Side-chain edits in a minibinder against a Streptomyces hemerythrin domain-containing protein

A phenylalanine projects from one helix of the target, a hemerythrin domain-containing protein from Streptomyces, into a long site that mixes hydrophobic patches with threonines and charged side chains. The binder is a helical protein of 66 residues. All structures and changes in binding described here come from computation, not from experiment.

Target sequence: MGGVGAGTGEGGTAAGGSAAAYPVTAAGEAMVKTLVAAHGLLRRDLDSLDETLRLLASGDAARVSEVRGRVDALSMRQAAWQLRSFCETYCQTVHAHHSIEDFRIFPAVLGVAPELAPIVDRLTADHVELGRRLDTLMSSLDALPGPEPVWKAAQDAVRELGELLAEHLGLEEERILPHLGRLPDWV

Starting binder sequence: MEKLIKKAKEALSGNPSFSELKSLIRELAEAQESTSSKKIQFEIMPLMAQLNQKMLDRFQEDIFGR

The predicted pose of the binder on its target:
């Protein structure tokens, strides 16, 4: 039954409903908005990383050199350091996000929707696999700068991470967030 | 905690170095793990994501000449 109560959406009818399928609370709405915003940033960062790796691998370092002056080996080592630094902090950010989900959000949702246990099991397993794919990405960046197969490995690692992340976040948004939005208090 | 969150928000508006951003994100991760405040954890989560995006933006500016 939708979140408009036990009723319909019209005047003079029993149960006065709202247009929303599920009623939201102030705390629930704030938590959902926070997660959706974070999800969007996590997705955009991987898209931007994928594009950056593609441009560097395609020899766009020569175009950077043309615009900014010559790029030398030291400049490419700085670029590799910045990529590794970003992926380290991205990993920290993803793990912090997953920790809130594993220890606060998922248990609270299971408290009101225990039938979601198989979905939560899947999402928790995804968190472990995402961690493994983040490790693979970080390992691939240790070899940069290097020949084309090294850049290909990094691009593959970003793509594989991004594919799972997109499916994972989509499942959370479809199955978890509607219940989170109805919780009476912060979790 | 209030000082760390304020520092992070100021960094989002400014031009911090990669080293400053890396340190801020690590401090925020540690603070999020150590706090019992639900609202503080939810406040830190998007800040970490925003700072990561800023790091990537700075890298793209450096490489592509902005």
């Amino acid at each position: 039954m939708g979140g408009v109560g036990a009723g319909t959406g019209e005047g003079g009818t029993a149960a006065g409903g709202s247009a929303a399928a599920y009623p939201v609370t102030a705390a629930g709405e704030a938590m959902v908005k926070t997660l959706v915003a974070a999800h969007g940033l996590l997705r955009r960062d991987l898209d931007s990383l994928d594009e950056t790796l593609r441009l560097l691998a395609s020899g766009d370092a020569a175009r950077v050199s043309e615009v900014r002056g010559r790029v030398d080996a030291l400049s490419m080592r700085q670029a590799a350091w910045q990529l590794r630094s970003f992926c380290e902090t991205y990993c920290q950010t993803v793990h912090a996000h997953h920790s809130i989900e594993d220890f606060r959000i998922f248990p609270a949702v299971l408290g009101v929707a225990p039938e979601l246990a198989p979905i939560v099991d899947r999402l928790t397993a995804d968190h472990v696999e995402l961690g493994r794919r983040l490790d693979t990405l970080m390992s691939s960046l240790d070899a940069l700068p290097g020949p084309e197969p090294v850049w290909k490995a990094a691009q593959d690692a970003v793509r594989e991470l991004g594919e799972l992340l997109a499916e994972h976040l989509g499942l959370e948004e479809e199955r978890i967030l509607p219940h989170l939005g109805r919780l009476p208090d912060w979790v | 905690m209030e000082k760390l969150i304020k520092k992070a928000k100021e960094a989002l508006s400014g031009n911090p170095s990669f080293s400053e951003l890396k340190s801020l994100i690590r401090e925020l991760a540690e603070a999020q793990e150590s706090t019992s405040s639900k609202k503080i954890q939810f406040e830190i989560m998007p800040l970490m994501a925003q700072l990561n995006q800023k790091m990537l933006d700075r890298f793209q500016e450096d490489i592509f000449g902005r």

The binder's third helix runs along the site, flanked by its second. Each variant is made from the baseline, the best design so far, and compared with it.

The first variant is M55Q, in the third helix, where methionine lies against target S85, F86 and T89. Computed binding stays about level, and the edit is not kept. Glutamine still touches target F86 and forms a hydrogen bond to T89, which may offset the loss of nonpolar contact.

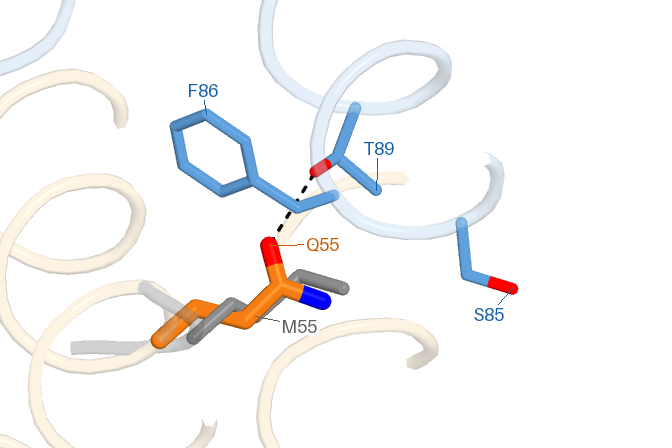
Binder edit M55Q, with the old side chain in gray, the new one in orange and target S85, F86 and T89 in blue. Only one of the repeated predictions is pictured each time, with dashes for its possible hydrogen bonds; some don't hold up in repeat predictions, and the text doesn't count them.

I25E changes a second-helix isoleucine that rests on target T89. The edit is predicted to be harmless, and the baseline stands. Glutamate keeps that contact and hydrogen-bonds to target T93, suggesting that this position can accommodate a polar group.

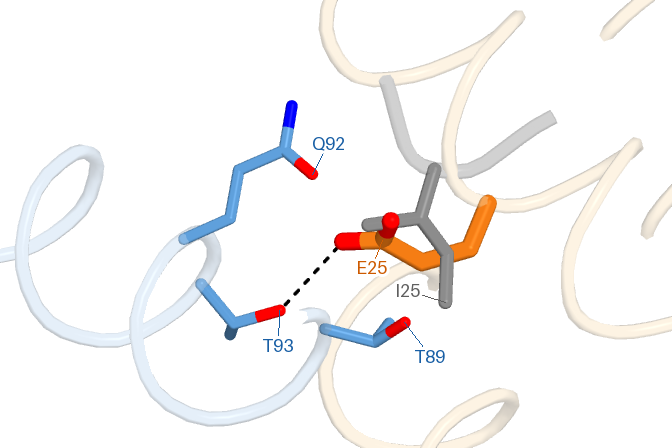
I25E beside target T89, Q92 and T93.

L56K replaces a third-helix leucine that touches target D45, S48 and F86. Computed binding goes up, and this variant becomes the baseline. Lysine has the same neighbors, while binder F59 gains contact with target F86. Lysine probably suits this mixed surface because its carbon chain can cover the ring while its charge lies near the aspartate, although no salt bridge appears in this model.

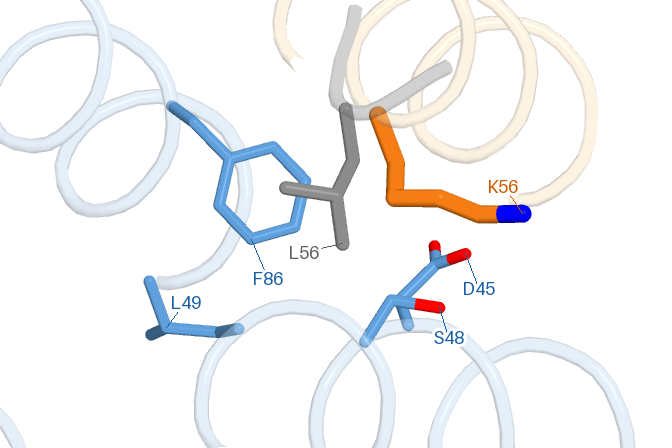
L56K among target D45, S48, L49 and F86.

F59D and G65Y come together. Binder F59, in the third helix, sits against target T52, Q82, L83 and F86, whereas G65, in the terminal loop, has no consistent partner. The pair is predicted to impair binding severely and is discarded. The binder can no longer be placed reliably, so its new contacts are unknown. Putting a charge where an aromatic ring was packed is a plausible cause, but the tyrosine may contribute.

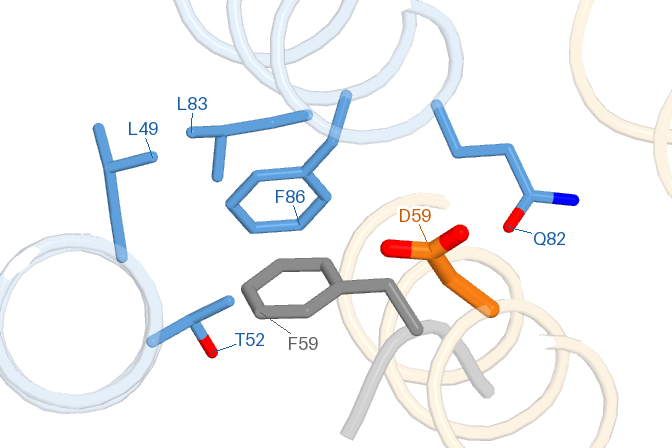
F59D with target L49, T52, Q82, L83 and F86.

M55Q is now made on the baseline carrying K56, where the methionine again touches target S85, F86 and T89. Computed binding goes down sharply, and methionine stays. Glutamine contacts and hydrogen-bonds to target T89 but loses S85 and F86. It retained F86 in the earlier, neutral variant, so uncovering that ring may explain the difference. The effect of an edit can evidently depend on its neighbors.

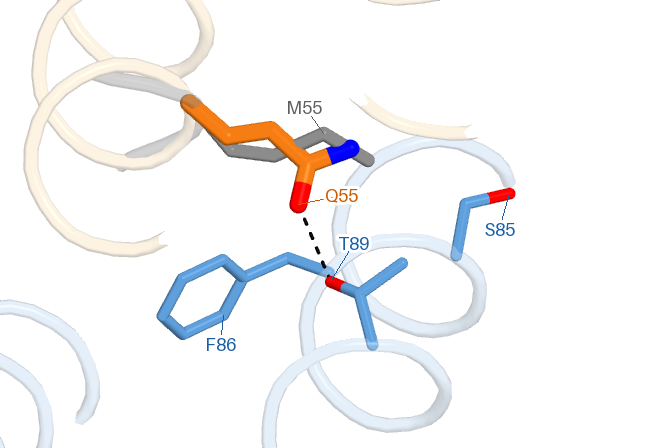
M55Q next to target S85, F86 and T89.

F42L alters a third-helix phenylalanine that meets target M31, I100, I105, W186 and V187. Predicted binding hardly moves, leaving the baseline as it is. Leucine reaches only target M31, I100 and W186, so a smaller hydrophobic side chain appears sufficient for this patch.

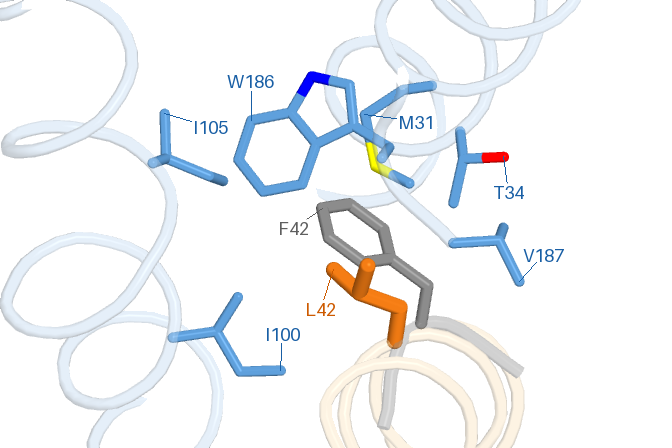
F42L with target M31, T34, I100, I105, W186 and V187.

The next variant combines I25V and Q41K. Binder I25 touches target T89, while Q41, in the third helix, lies against target I100 and R104 and hydrogen-bonds to the arginine. The combination is predicted to be harmless but is not adopted. Valine keeps its contact with target T89, and lysine touches R104 without the hydrogen bond. Binder S36 also loses its backbone bond to that arginine, so these bonds seem dispensable.

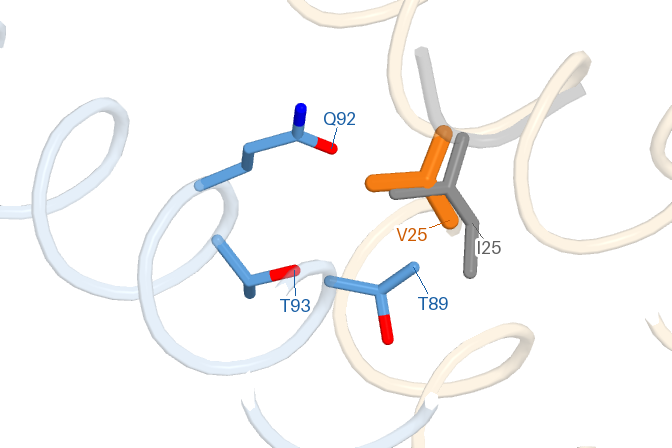
I25V near target T89, Q92 and T93.

N52E changes an asparagine in the middle of the third helix that touches target F86 and T89 and hydrogen-bonds to T89 and the backbone of Y90. The edit is predicted to be harmful and is dropped. Glutamate preserves these interactions but brings a negative charge close to target D45, and repulsion is the likely cost.

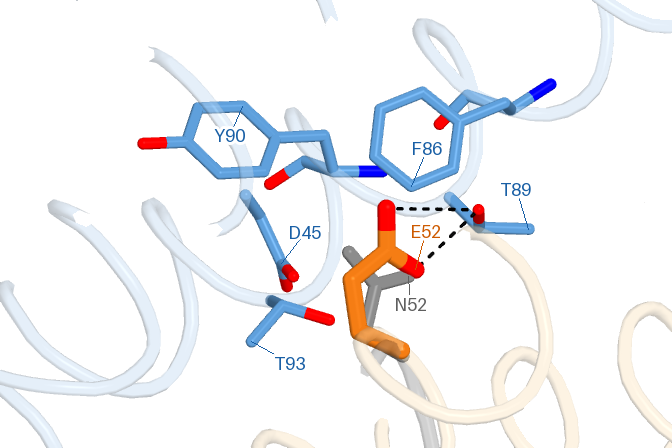
N52E among target D45, F86, T89, Y90 and T93.

F42L is next paired with P46L. The phenylalanine occupies the patch around target M31 and W186, and the proline, a helical turn away, touches target T34. Computed binding is essentially unchanged, and neither edit is kept. Binder L42 meets target M31, T34, I100 and W186, and binder L46 spreads over target T34, A37 and A38. Leucine usually suits a helix better than proline, and the contacts do not explain why the broader packing brings no gain.

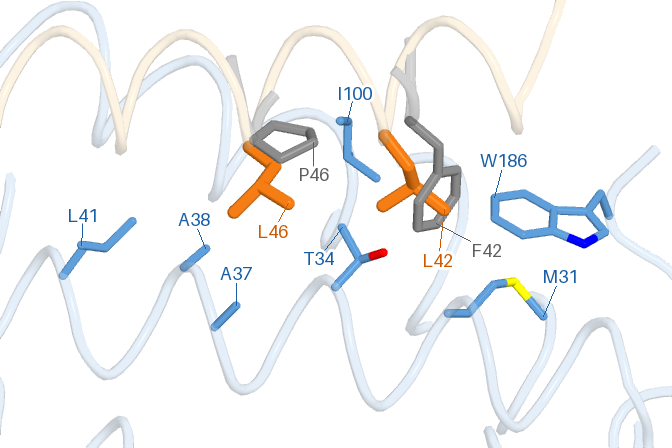
F42L and P46L with target M31, T34, A37, A38, L41, I100 and W186.

A29I and Q32M both lie in the second helix, where alanine only grazes target Q92 and glutamine rests on target A96 and I100. Together they are predicted to be very harmful, so the baseline holds. Isoleucine now presses against target Q92, and methionine keeps the glutamine's partners, but binder K22 loses target T89 and binder M48 loses target Q92. The branched isoleucine may crowd its surroundings, though neither edit is tested alone.

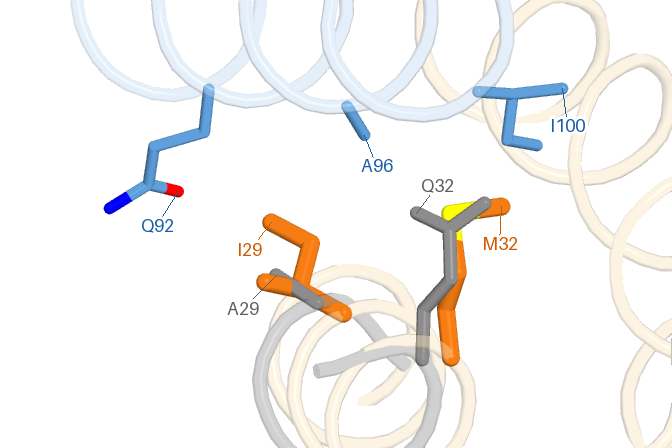
A29I and Q32M beside target Q92, A96 and I100.

F18L and F59S replace two phenylalanines. Binder F18, in the second helix, touches target W81, Q82 and S85, and binder F59 touches target T52, Q82, L83 and F86. Computed binding goes down steeply, and the variant is set aside. Leucine merely brushes target Q82, and serine scarcely reaches Q82 and F86. Lost aromatic packing is the probable reason, consistent with the variant containing F59D, although neither isolates position 59.

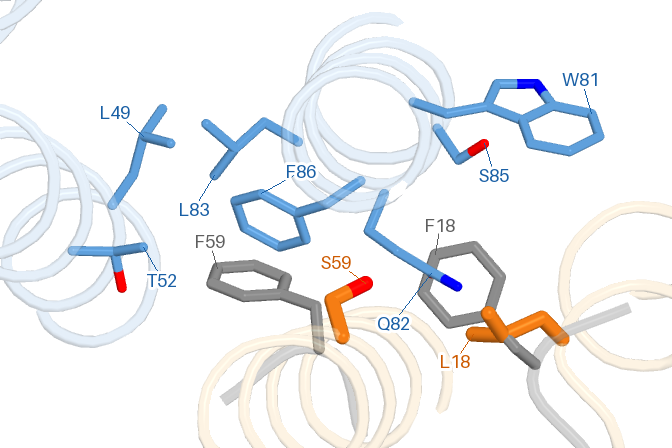
F18L and F59S with target L49, T52, W81, Q82, L83, S85 and F86.

F42M and F64L sit toward opposite ends of the third helix. Binder F42 meets target M31, I100, I105, W186 and V187, and binder F64 meets target T52, L55 and L56. The pair is predicted to improve binding, and both edits enter the baseline. Methionine contacts target M31, T34, I100 and W186, leucine keeps target T52 and L55, and binder F59 and Q60 now reach target S48. The less bulky side chains may let the helix settle more favorably, but their separate contributions are unknown.

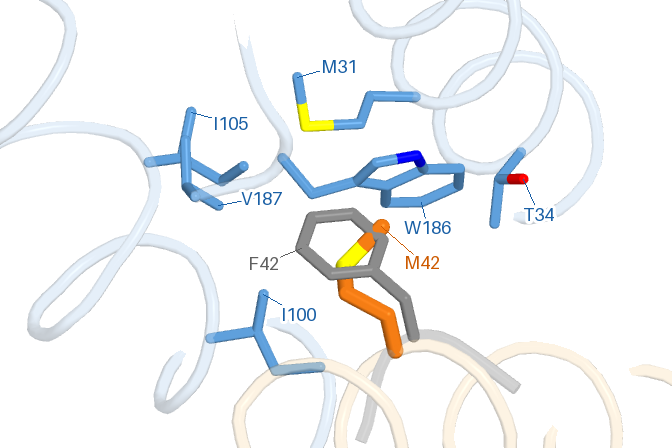
F42M among target M31, T34, I100, I105, W186 and V187.

Q32F is combined with A49H. The glutamine touches target A96 and hydrogen-bonds to its backbone, while the alanine, in the third helix, touches target A38 and L41. Computed binding goes up, and both edits are carried forward. Phenylalanine covers target A96, S99 and I100. Histidine reaches target A38, L42, T93 and H97, with a hydrogen bond to H97. The phenylalanine may bury more surface, and the histidine may fill partly polar space that alanine leaves empty; either or both could account for the gain.

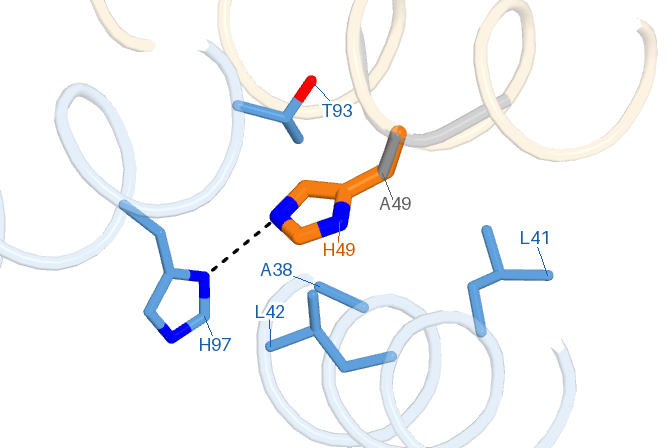
A49H with target A38, L41, L42, T93 and H97.

R26S and Q60K change a second-helix arginine that forms a salt bridge with target E88 and a third-helix glutamine that hydrogen-bonds to target S48. The predicted effect is neutral, and the baseline is retained. Serine hydrogen-bonds to target Q92, and lysine lies against target S48. Binder K56 gains a salt bridge to target D45 as binder R66 loses one to target E51, so the polar gains and losses may cancel.

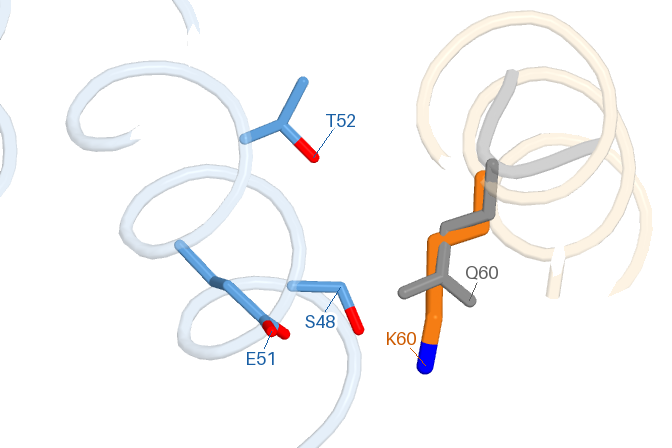
Q60K near target S48, E51 and T52.

K38G and Q41K lie early in the third helix, where binder K38 touches target R104 and binder Q41 hydrogen-bonds to it. These edits are predicted to be harmless, and neither is taken up. Glycine makes only marginal contact with the arginine, the new lysine rests on target I100, and the backbone of binder S36 regains its bond to target R104. This edge of the site seems to accept several arrangements.

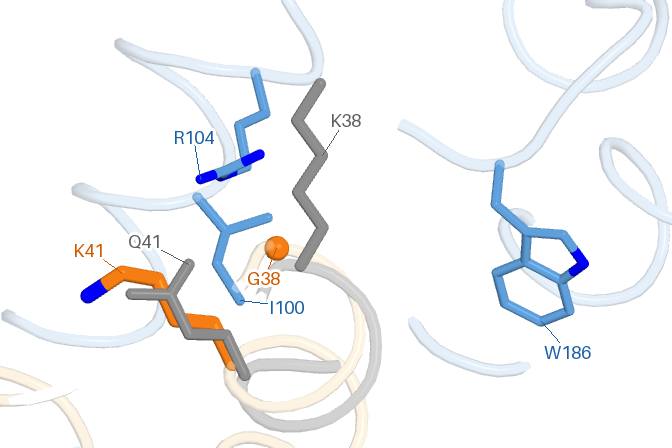
K38G and Q41K beside target I100, R104 and W186.

K38G is then paired with N52T. The lysine touches target R104, and the asparagine meets target F86 and T89, bonding to T89 and the Y90 backbone. Computed binding holds steady, and the baseline does not change. Glycine only skims target R104, W186 and V187. Threonine lies against target F86 and Y90 and hydrogen-bonds to T93. An uncharged polar residue can apparently find substitute partners here, which fits charge being the difficulty with N52E.

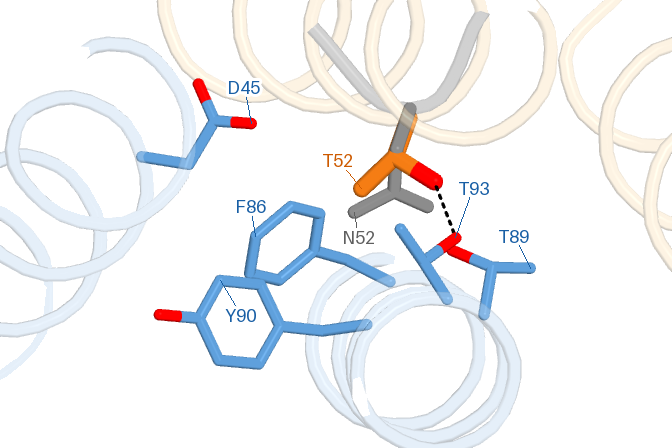
N52T with target D45, F86, T89, Y90 and T93.

Q53S shortens a third-helix glutamine that touches target L41 and D45. There is little change in predicted binding, so glutamine remains. Serine keeps target L41 and hydrogen-bonds to D45, which also forms a salt bridge with binder K56. Such polar interactions may do little more than replace those with water.

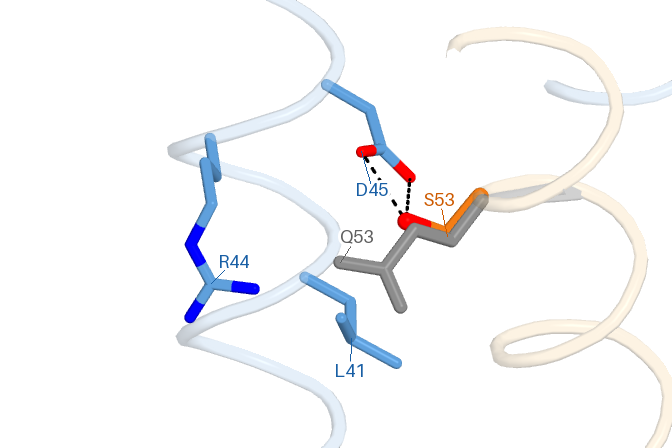
Q53S next to target L41, R44 and D45.

The best design overall carries Q32F, F42M, A49H, L56K and F64L. Its computed binding is far better than that of the starting design, and its interface is predicted with confidence.

Final binder sequence: MEKLIKKAKEALSGNPSFSELKSLIRELAEAFESTSSKKIQMEIMPLMHQLNQKMKDRFQEDILGR

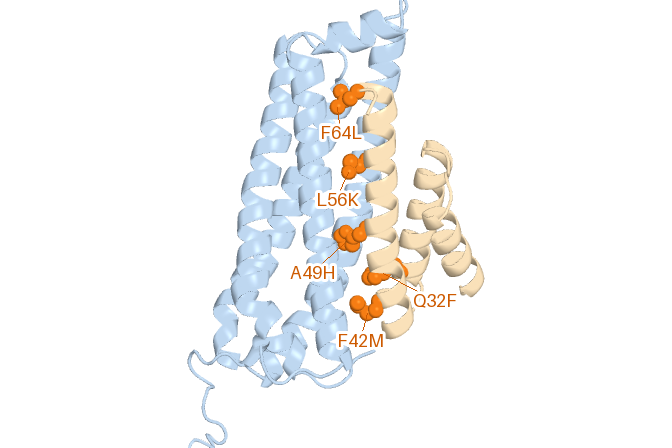
The final complex, with the target in pale blue, the binder in pale orange and side chains that differ from the start as orange spheres.

The predictions favor a binder that surrounds target F86, with phenylalanine at binder position 59, methionine at 55, lysine at 56 near target D45, and an uncharged polar residue at 52. They also favor retaining binder F18 against target W81 and Q82, though the evidence for both phenylalanines comes from paired edits. Likewise as pairs, they favor methionine at 42 with leucine at 64 on the outlying hydrophobic patches, and phenylalanine at 32 over target A96 and I100 with histidine at 49 beside target H97. Binder positions 25, 26, 38, 41, 46, 53 and 60 tolerate the replacements tried, and an added hydrogen bond or salt bridge does not by itself ensure better computed binding. The predictions disfavor a negative charge at 52, glutamine at 55 alongside K56, isoleucine at 29 combined with methionine at 32, and designs that trade the ring at 59 for a small polar or acidic side chain.